# Minibinder variants against a Xanthomonas sensor histidine kinase

The site on this Xanthomonas sensor histidine kinase poses a mixed chemical problem. A binder meets a β-strand edge with backbone groups available for hydrogen bonding, next to a surface where a tryptophan lies among charged and polar side chains. All structures and binding effects described here are predicted by computation, not measured in a laboratory.

Target sequence: VLRVNGLRDSQSLHQDLAAALQRARNATMPPPSAELQVSVDGRPLRLHPLVADELFQLGREALANADRHADATGIALELRYGSRDFTLRIRDDGRGLDPDVLHGHARTGHWGLTGMQERAQRIGAKMQLWSRPGSGTEIQITLPAHAAYVRAKRWWWPFHTARSTESSNG

Starting binder: MKKKQIKPDEFTPNMAVYMDEDGTVYMKNEKGELLEVSKENFKLFVDKFLKDIPMAKEFLEILDKQ

The predicted pose of the binder on its target:
């Protein structure tokens, strides 16, 4: 996936986000050296296309941070398709974040955490970050099922029907 | 100087969590402040919100050895 917002890539994202992230990482030059372990838990459900795109960007940036800054030997990419929420987790075994990154806003050329947080908020996701020197860094993004998956459970929700919908004389 | 500590009702799921080399835990609150968290409050936070995060468990193990 080459940052192309074409229909081809969008279809791949909402159907197989893990594969899309793996492909994007494998296309990186120079090739990353850390071993990537990928796990998918739960039955993969179709993600809303715009949500899938944002999750892809978040995951891609988290993987790139681990590859560029963590000096890690291994990275775990985990996706969980839950009935109540969807979770995307990236964990590396690298050096951990510099505390200077945490004290201020994201610095240019570092993890881009402020931008990632804003991206997560736009889709209603929660982003959590965990880090310790020598123990690596873990980023987890979680969003509720109704925001994540295509089949909205609110198809007859009052707000949609309650809008003075339609120009009926209403 | 006394360090300002995060209170239990200030915990949010979007907070960044950092442990330094000495095993002291810090969390970034909604205002962007990096605040020290006591061992007891951190355990409460993890138990209520973050049981399934591997690093949260690792942090608890480190704290229990302290």
């Amino acid at each position: 996936v080459l940052r192309v917002n074409g229909l081809r890539d969008s279809q791949s994202l909402h159907q197989d986000l893990a594969a899309a992230l793996q492909r994007a990482r494998n296309a990186t030059m120079p090739p990353p050296s850390a071993e990537l372990q990928v796990s998918v838990d739960g039955r993969p459900l179709r993600l809303h296309p715009l949500v899938a795109d944002e999750l892809f960007q978040l995951g891609r940036e988290a993987l790139a941070n681990a590859d560029r800054h963590a000096d890690a030997t291994g990275i775990a990419l985990e996706l969980r398709y839950g009935s109540r929420d969807f979770t995307l987790r990236i964990r590396d075994d690298g050096r951990g974040l510099d505390p200077d990154v945490l004290h201020g806003h994201a610095r240019t050329g570092h993890w881009g955490l402020t931008g990632m947080q804003e991206r997560a908020q736009r889709i209603g996701a929660k982003m959590q970050l965990w880090s310790r020197p020598g123990s690596g860094t873990e980023i987890q993004i979680t969003l509720p099922a109704h925001a994540a998956y295509v089949r909205a459970k609110r198809w007859w929700w009052p707000f949609h029907t309650a809008r003075s919908t339609e120009s009926s004389n209403g | 100087m006394k360090k300002k500590q995060i209170k239990p009702d200030e915990f949010t799921p979007n907070m960044a969590v950092y442990m330094d080399e000495d095993g002291t835990v810090y969390m970034k609150n909604e205002k962007g402040e990096l605040l020290e968290v006591s061992k007891e409050n951190f355990k409460l936070f993890v138990d209520k919100f973050l049981k399934d995060i591997p690093m949260a468990k690792e942090f608890l193990e480190i704290l229990d050895k302290q």

In the starting model, the binder's first strand pairs with target L129 and S131, while its second helix lies across target R89, R91, W130, R132 and E138. Each step makes one substitution in the binder and is judged against the best design so far.

## Step 1: E58P

E58P, in the second helix, is predicted to be severely damaging. The glutamate forms a salt bridge with target R91, whereas the variant cannot be placed reliably on the target. Proline removes both the charge and a backbone NH, so it may disturb the helix as well.

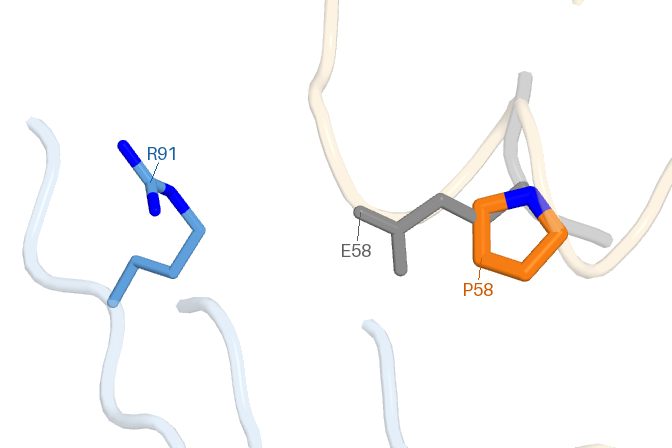
E58P beside target R91, with the old side chain in gray, the new one in orange and the target's residues in blue. In every panel, a dashed line is a polar contact in that particular model; the discussion ignores those that don't recur across predictions.

## Step 2: P54K

Severe damage is predicted for P54K, at the start of the second helix. The proline rests against target R89, and no dependable complex emerges with lysine. A positive charge may be repelled by that arginine, and proline's rigidity may also be missed.

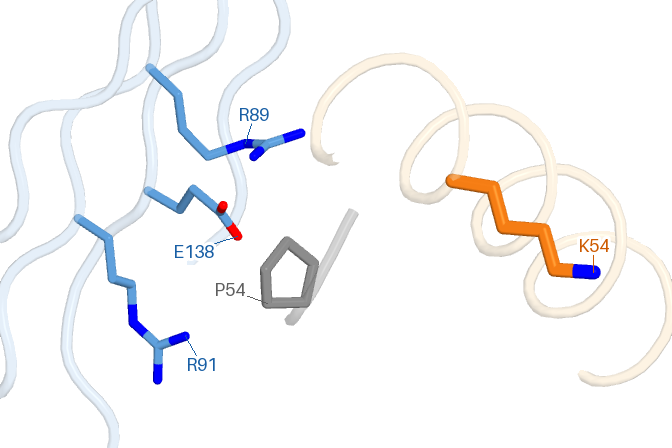
P54K, overlaid on the earlier design's pose, with target R89, R91 and E138.

## Step 3: A16I

In the first strand, A16I is predicted to be advantageous and is carried forward. Both side chains touch target L129, but isoleucine offers more nonpolar surface and favors strand geometry, which may firm up the pairing. Binder M15 gains a backbone hydrogen bond with target L129, binder E21 one to target R132, and binder K28 one to the backbone of target V101. Binder Y18 and L34 lose contact with target P99 and H103, respectively.

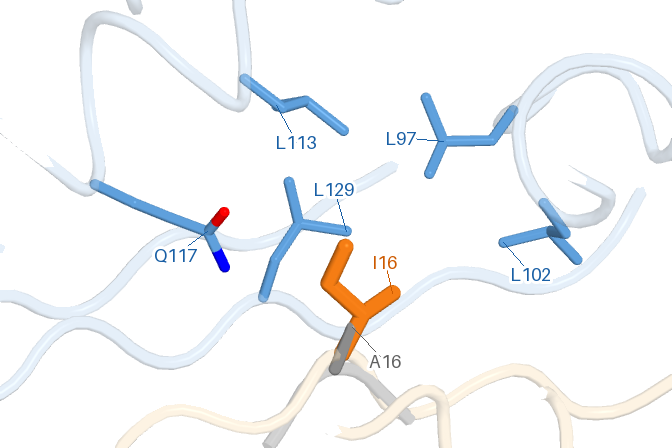
A16I with target L97, L102 and L129.

## Step 4: V17H

V17H, in the first strand, is predicted to be tolerated, with little net change, so valine stays. Histidine keeps the backbone pairing with target L129 and S131 and the contact with target W130. Its added hydrogen bond to that leucine's backbone brings no clear benefit, perhaps because burying a polar ring has a cost.

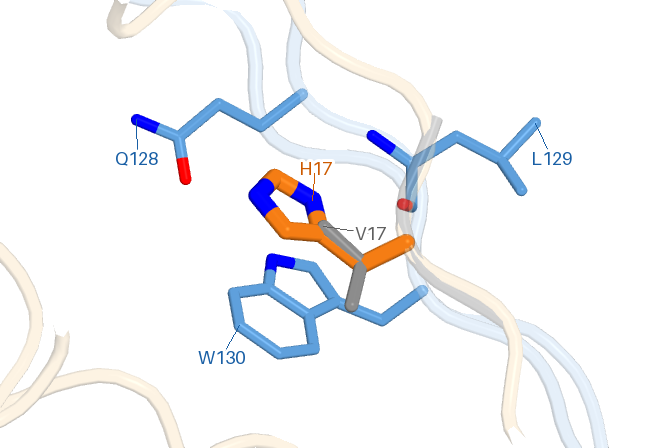
V17H alongside target Q128, L129 and W130.

## Step 5: F49I

The first-helix substitution F49I is predicted to be neutral and is not retained. Neither side chain touches the target consistently, which probably explains the indifference. Binder K28 loses its hydrogen bond to target V101 without evident penalty.

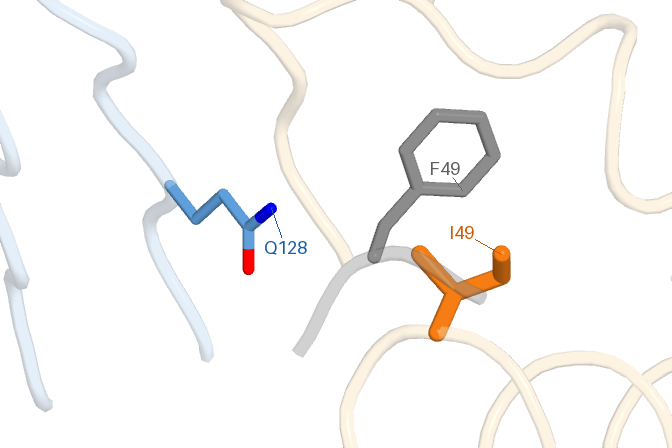
F49I near target Q128.

## Step 6: F59L

F59L, in the second helix, is predicted to be damaging. Phenylalanine lies against target W130 and R132, while leucine reaches only the arginine, suggesting that contact between the aromatic rings matters. Binder E21 also loses its bond to target R132, and binder K28 its contacts with target V101 and its packing against target L102.

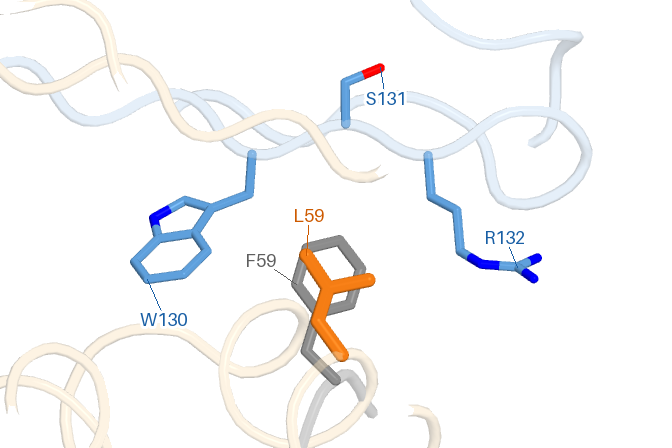
F59L facing target W130, S131 and R132.

## Step 7: M19I

The prediction for M19I, in the first strand, is severely damaging. Methionine pairs through its backbone with target S131 and leans on target R132, but the variant's placement is uncertain. Isoleucine branches close to the backbone and may not fit where flexible methionine does.

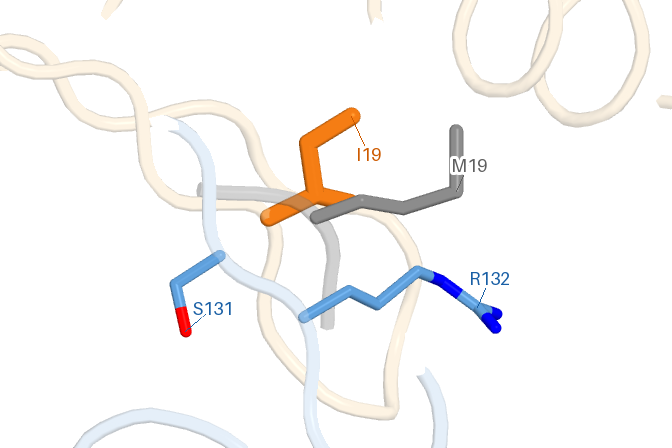
M19I next to target S131 and R132.

## Step 8: M15G

M15G, at the start of the first strand, is predicted to be advantageous and joins A16I in the best design so far. Backbone pairing with target L129 now extends to target M127, possibly because glycine's freedom lets the strands approach more closely. Binder I16 gains contact with target L102, while binder K28 gives up its packing there and its bond to target V101.

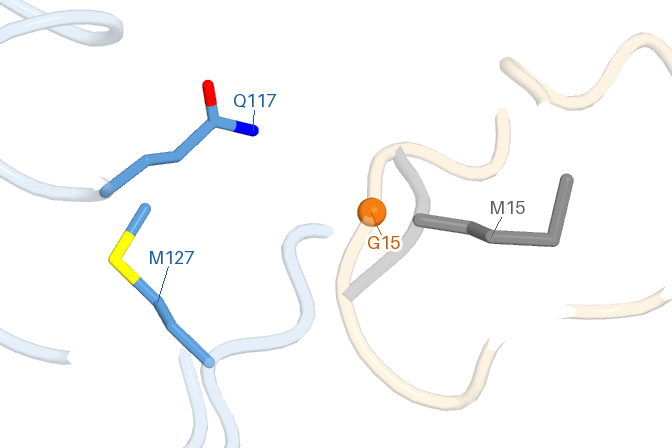
M15G with target Q117 and M127.

## Step 9: G23S

In the second strand, G23S is predicted to be tolerated without improvement, and glycine remains. Either residue only grazes target R132, so the hydroxyl seems to have little to do. The backbone bond from binder E21 to that arginine disappears at no apparent cost.

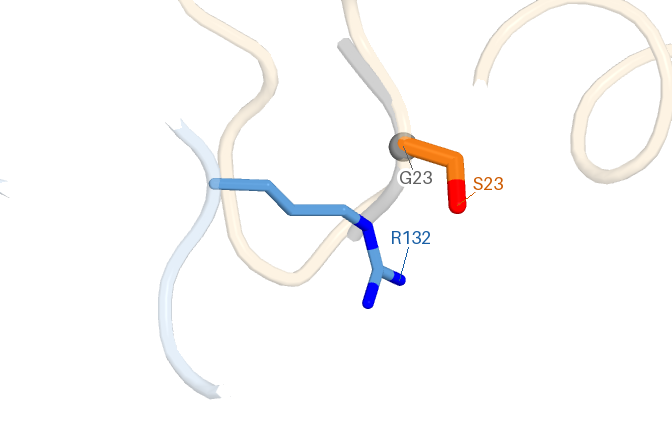
G23S near target R132.

## Step 10: F59W

Enlarging the second helix's aromatic ring with F59W is predicted to be damaging. Tryptophan retains target W130 and R132 and adds target S131, and binder L50 reaches target Q128. However, binder M55 loses target S131 and binder E21 loses its bond to target R132. The larger ring may crowd its neighbors.

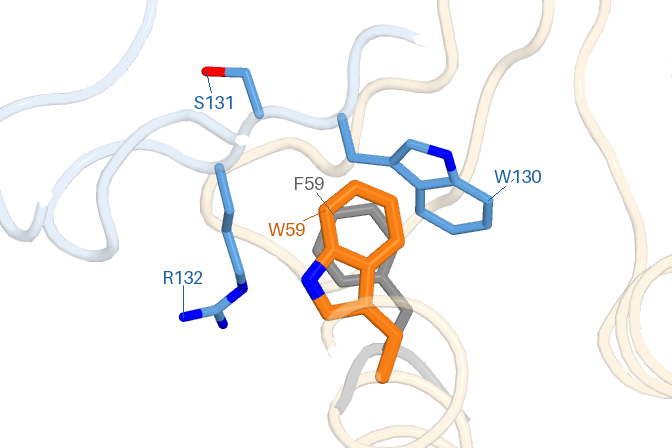
F59W against target W130, S131 and R132.

## Step 11: F59Y

F59Y is predicted to be damaging too. Tyrosine keeps phenylalanine's packing and adds hydrogen bonds to the backbone of target S131 and R132. Elsewhere, binder E21 and D52 lose their bonds to target R132 and R89, and binder P54 leaves target E138. Accommodating the hydroxyl may shift the helix, and the substitutions here together suggest a space suited to a plain phenyl ring.

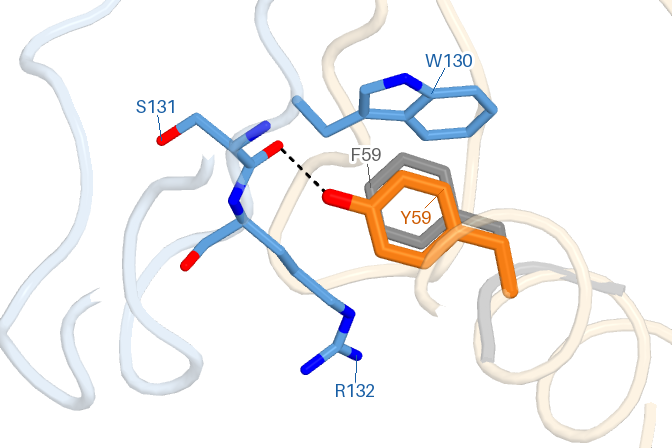
F59Y with target W130, S131 and R132.

## Step 12: L50F

L50F, in the loop between the helices, is predicted to be tolerated, making no real difference, and is not kept. Both residues touch target W130, and the aromatic ring gains no new partner.

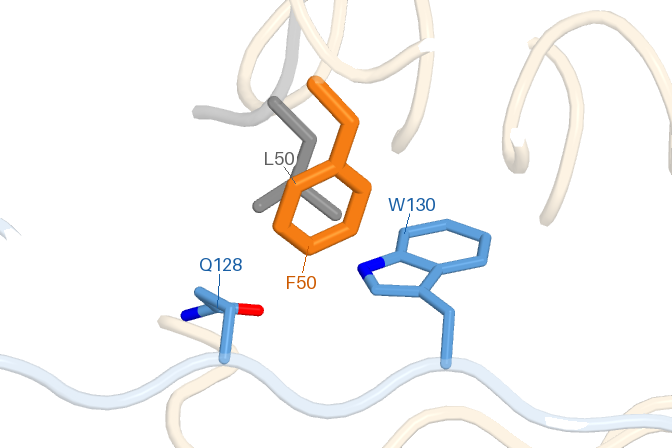
L50F beside target Q128 and W130.

## Step 13: Y18P

Within the first strand, Y18P is predicted to be highly damaging. Tyrosine contacts target L102, S131 and P133, whereas the variant yields no trustworthy arrangement. Proline removes that broad side chain and probably distorts the strand between binder V17 and M19, which both pair with the target.

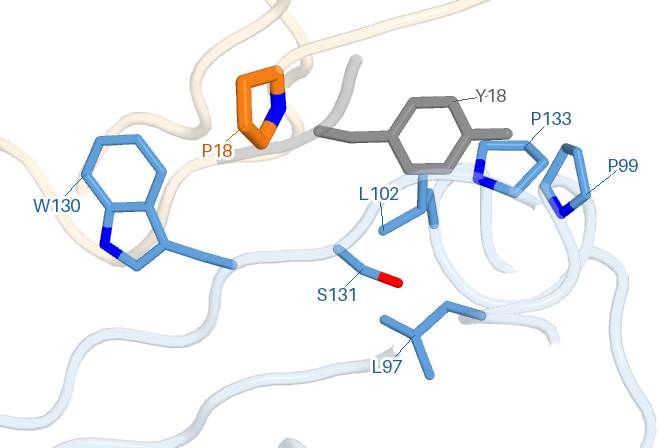
Y18P, overlaid on the earlier design's pose, with target P99, L102, S131 and P133.

## Step 14: I62W

A damaging effect is predicted for I62W, in the second helix. Either side chain meets target R132, and binder I16 loses contact with target L102. The bulky ring may shift the binder, but the local contacts do not explain the result.

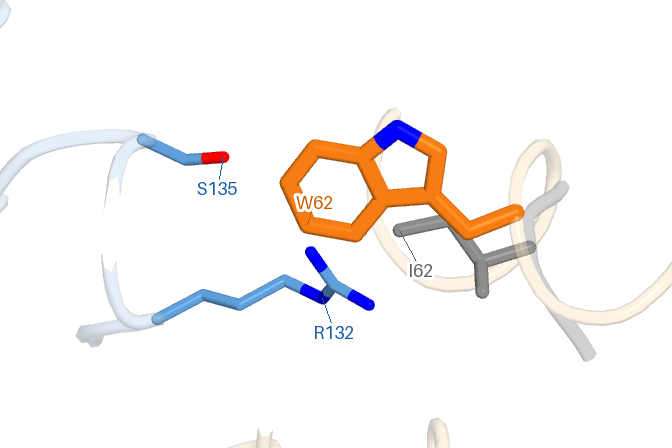
I62W near target R132 and S135.

## Step 15: M55L

M55L, in the second helix, is predicted to be severely damaging. Methionine touches target R91, W130, S131, T137 and E138, and its backbone hydrogen-bonds to that glutamate. Leucine gains target S135 but loses target R91, S131 and the hydrogen bond. Nearby, binder I53 replaces P54 against target E138, and binder E58 bonds to target S135. A long, unbranched chain probably threads this space better than a forked one.

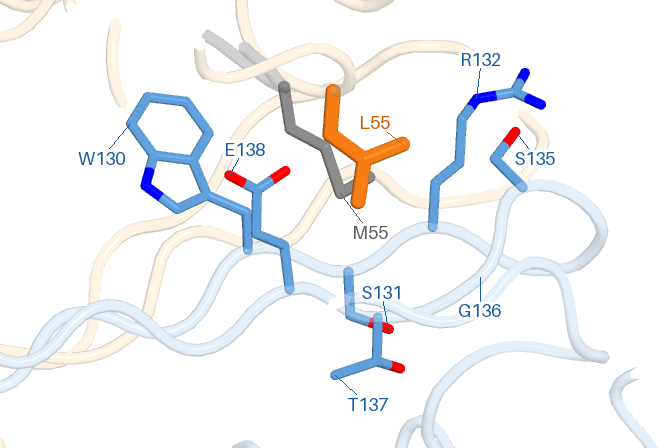
M55L among target W130, S131, S135, T137 and E138.

## Step 16: I53T

In the loop before the second helix, I53T is predicted to be damaging. Threonine still touches target W130, and binder L50 gains target Q128. The smaller, more polar side chain probably covers the indole ring less well.

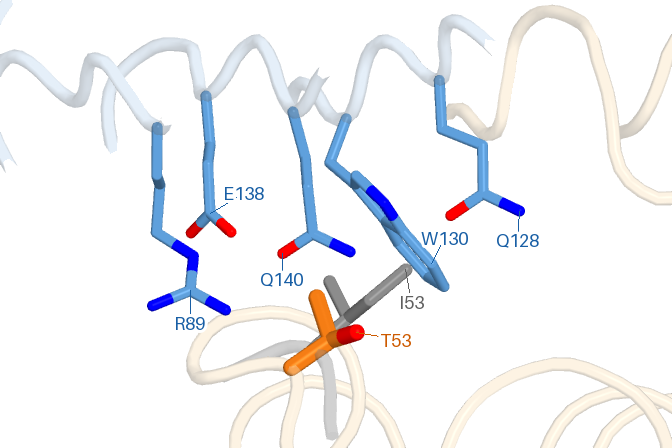
I53T with target Q128, W130 and Q140.

## Step 17: L50A

L50A, in the same loop, is predicted to be strongly advantageous and is kept. Alanine still touches target W130. New hydrogen bonds run from the backbones of binder F49 and D20 to target Q128 and R132, respectively, and from binder D52 to target Q140. Leucine and phenylalanine fare alike here, so both may hold the loop away from the target while alanine lets it settle closer.

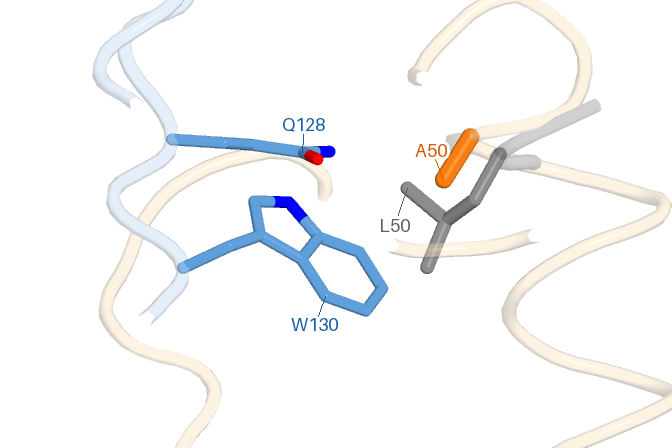
L50A beside target Q128 and W130.

## The resulting design

The best design overall carries M15G, A16I and L50A. It is predicted to be far better than the start, and its interface is modelled with confidence.

Final binder: MKKKQIKPDEFTPNGIVYMDEDGTVYMKNEKGELLEVSKENFKLFVDKFAKDIPMAKEFLEILDKQ

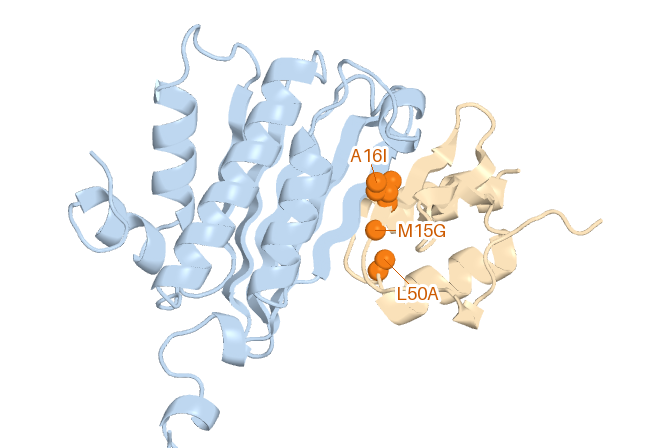
The whole final complex, with the target in pale blue, the binder in pale orange and side chains that differ from the start as orange spheres.

## What this target wants from a binder

The predictions favor a binder strand, positions 15 to 19, that pairs with the backbone of target M127, L129 and S131. Among the residues tried, it does best with glycine at 15, a branched nonpolar side chain at 16, tyrosine at 18 and flexible methionine at 19. Position 17 accepts valine or histidine.

They also favor closely fitted nonpolar cover for target W130, supplied by small alanine at binder position 50, isoleucine at 53, unbranched methionine at 55 and phenylalanine at 59. Around this patch, binder P54, E58 and I62 meet target R89, R91 and R132, respectively.

In the binder, the models argue against proline at 18 or 58, lysine at 54, branched replacements for methionine at 19 or 55, threonine at 53, tryptophan at 62, and leucine, tyrosine or tryptophan at 59. Added bulk or an added hydrogen bond is not enough by itself to improve predicted binding.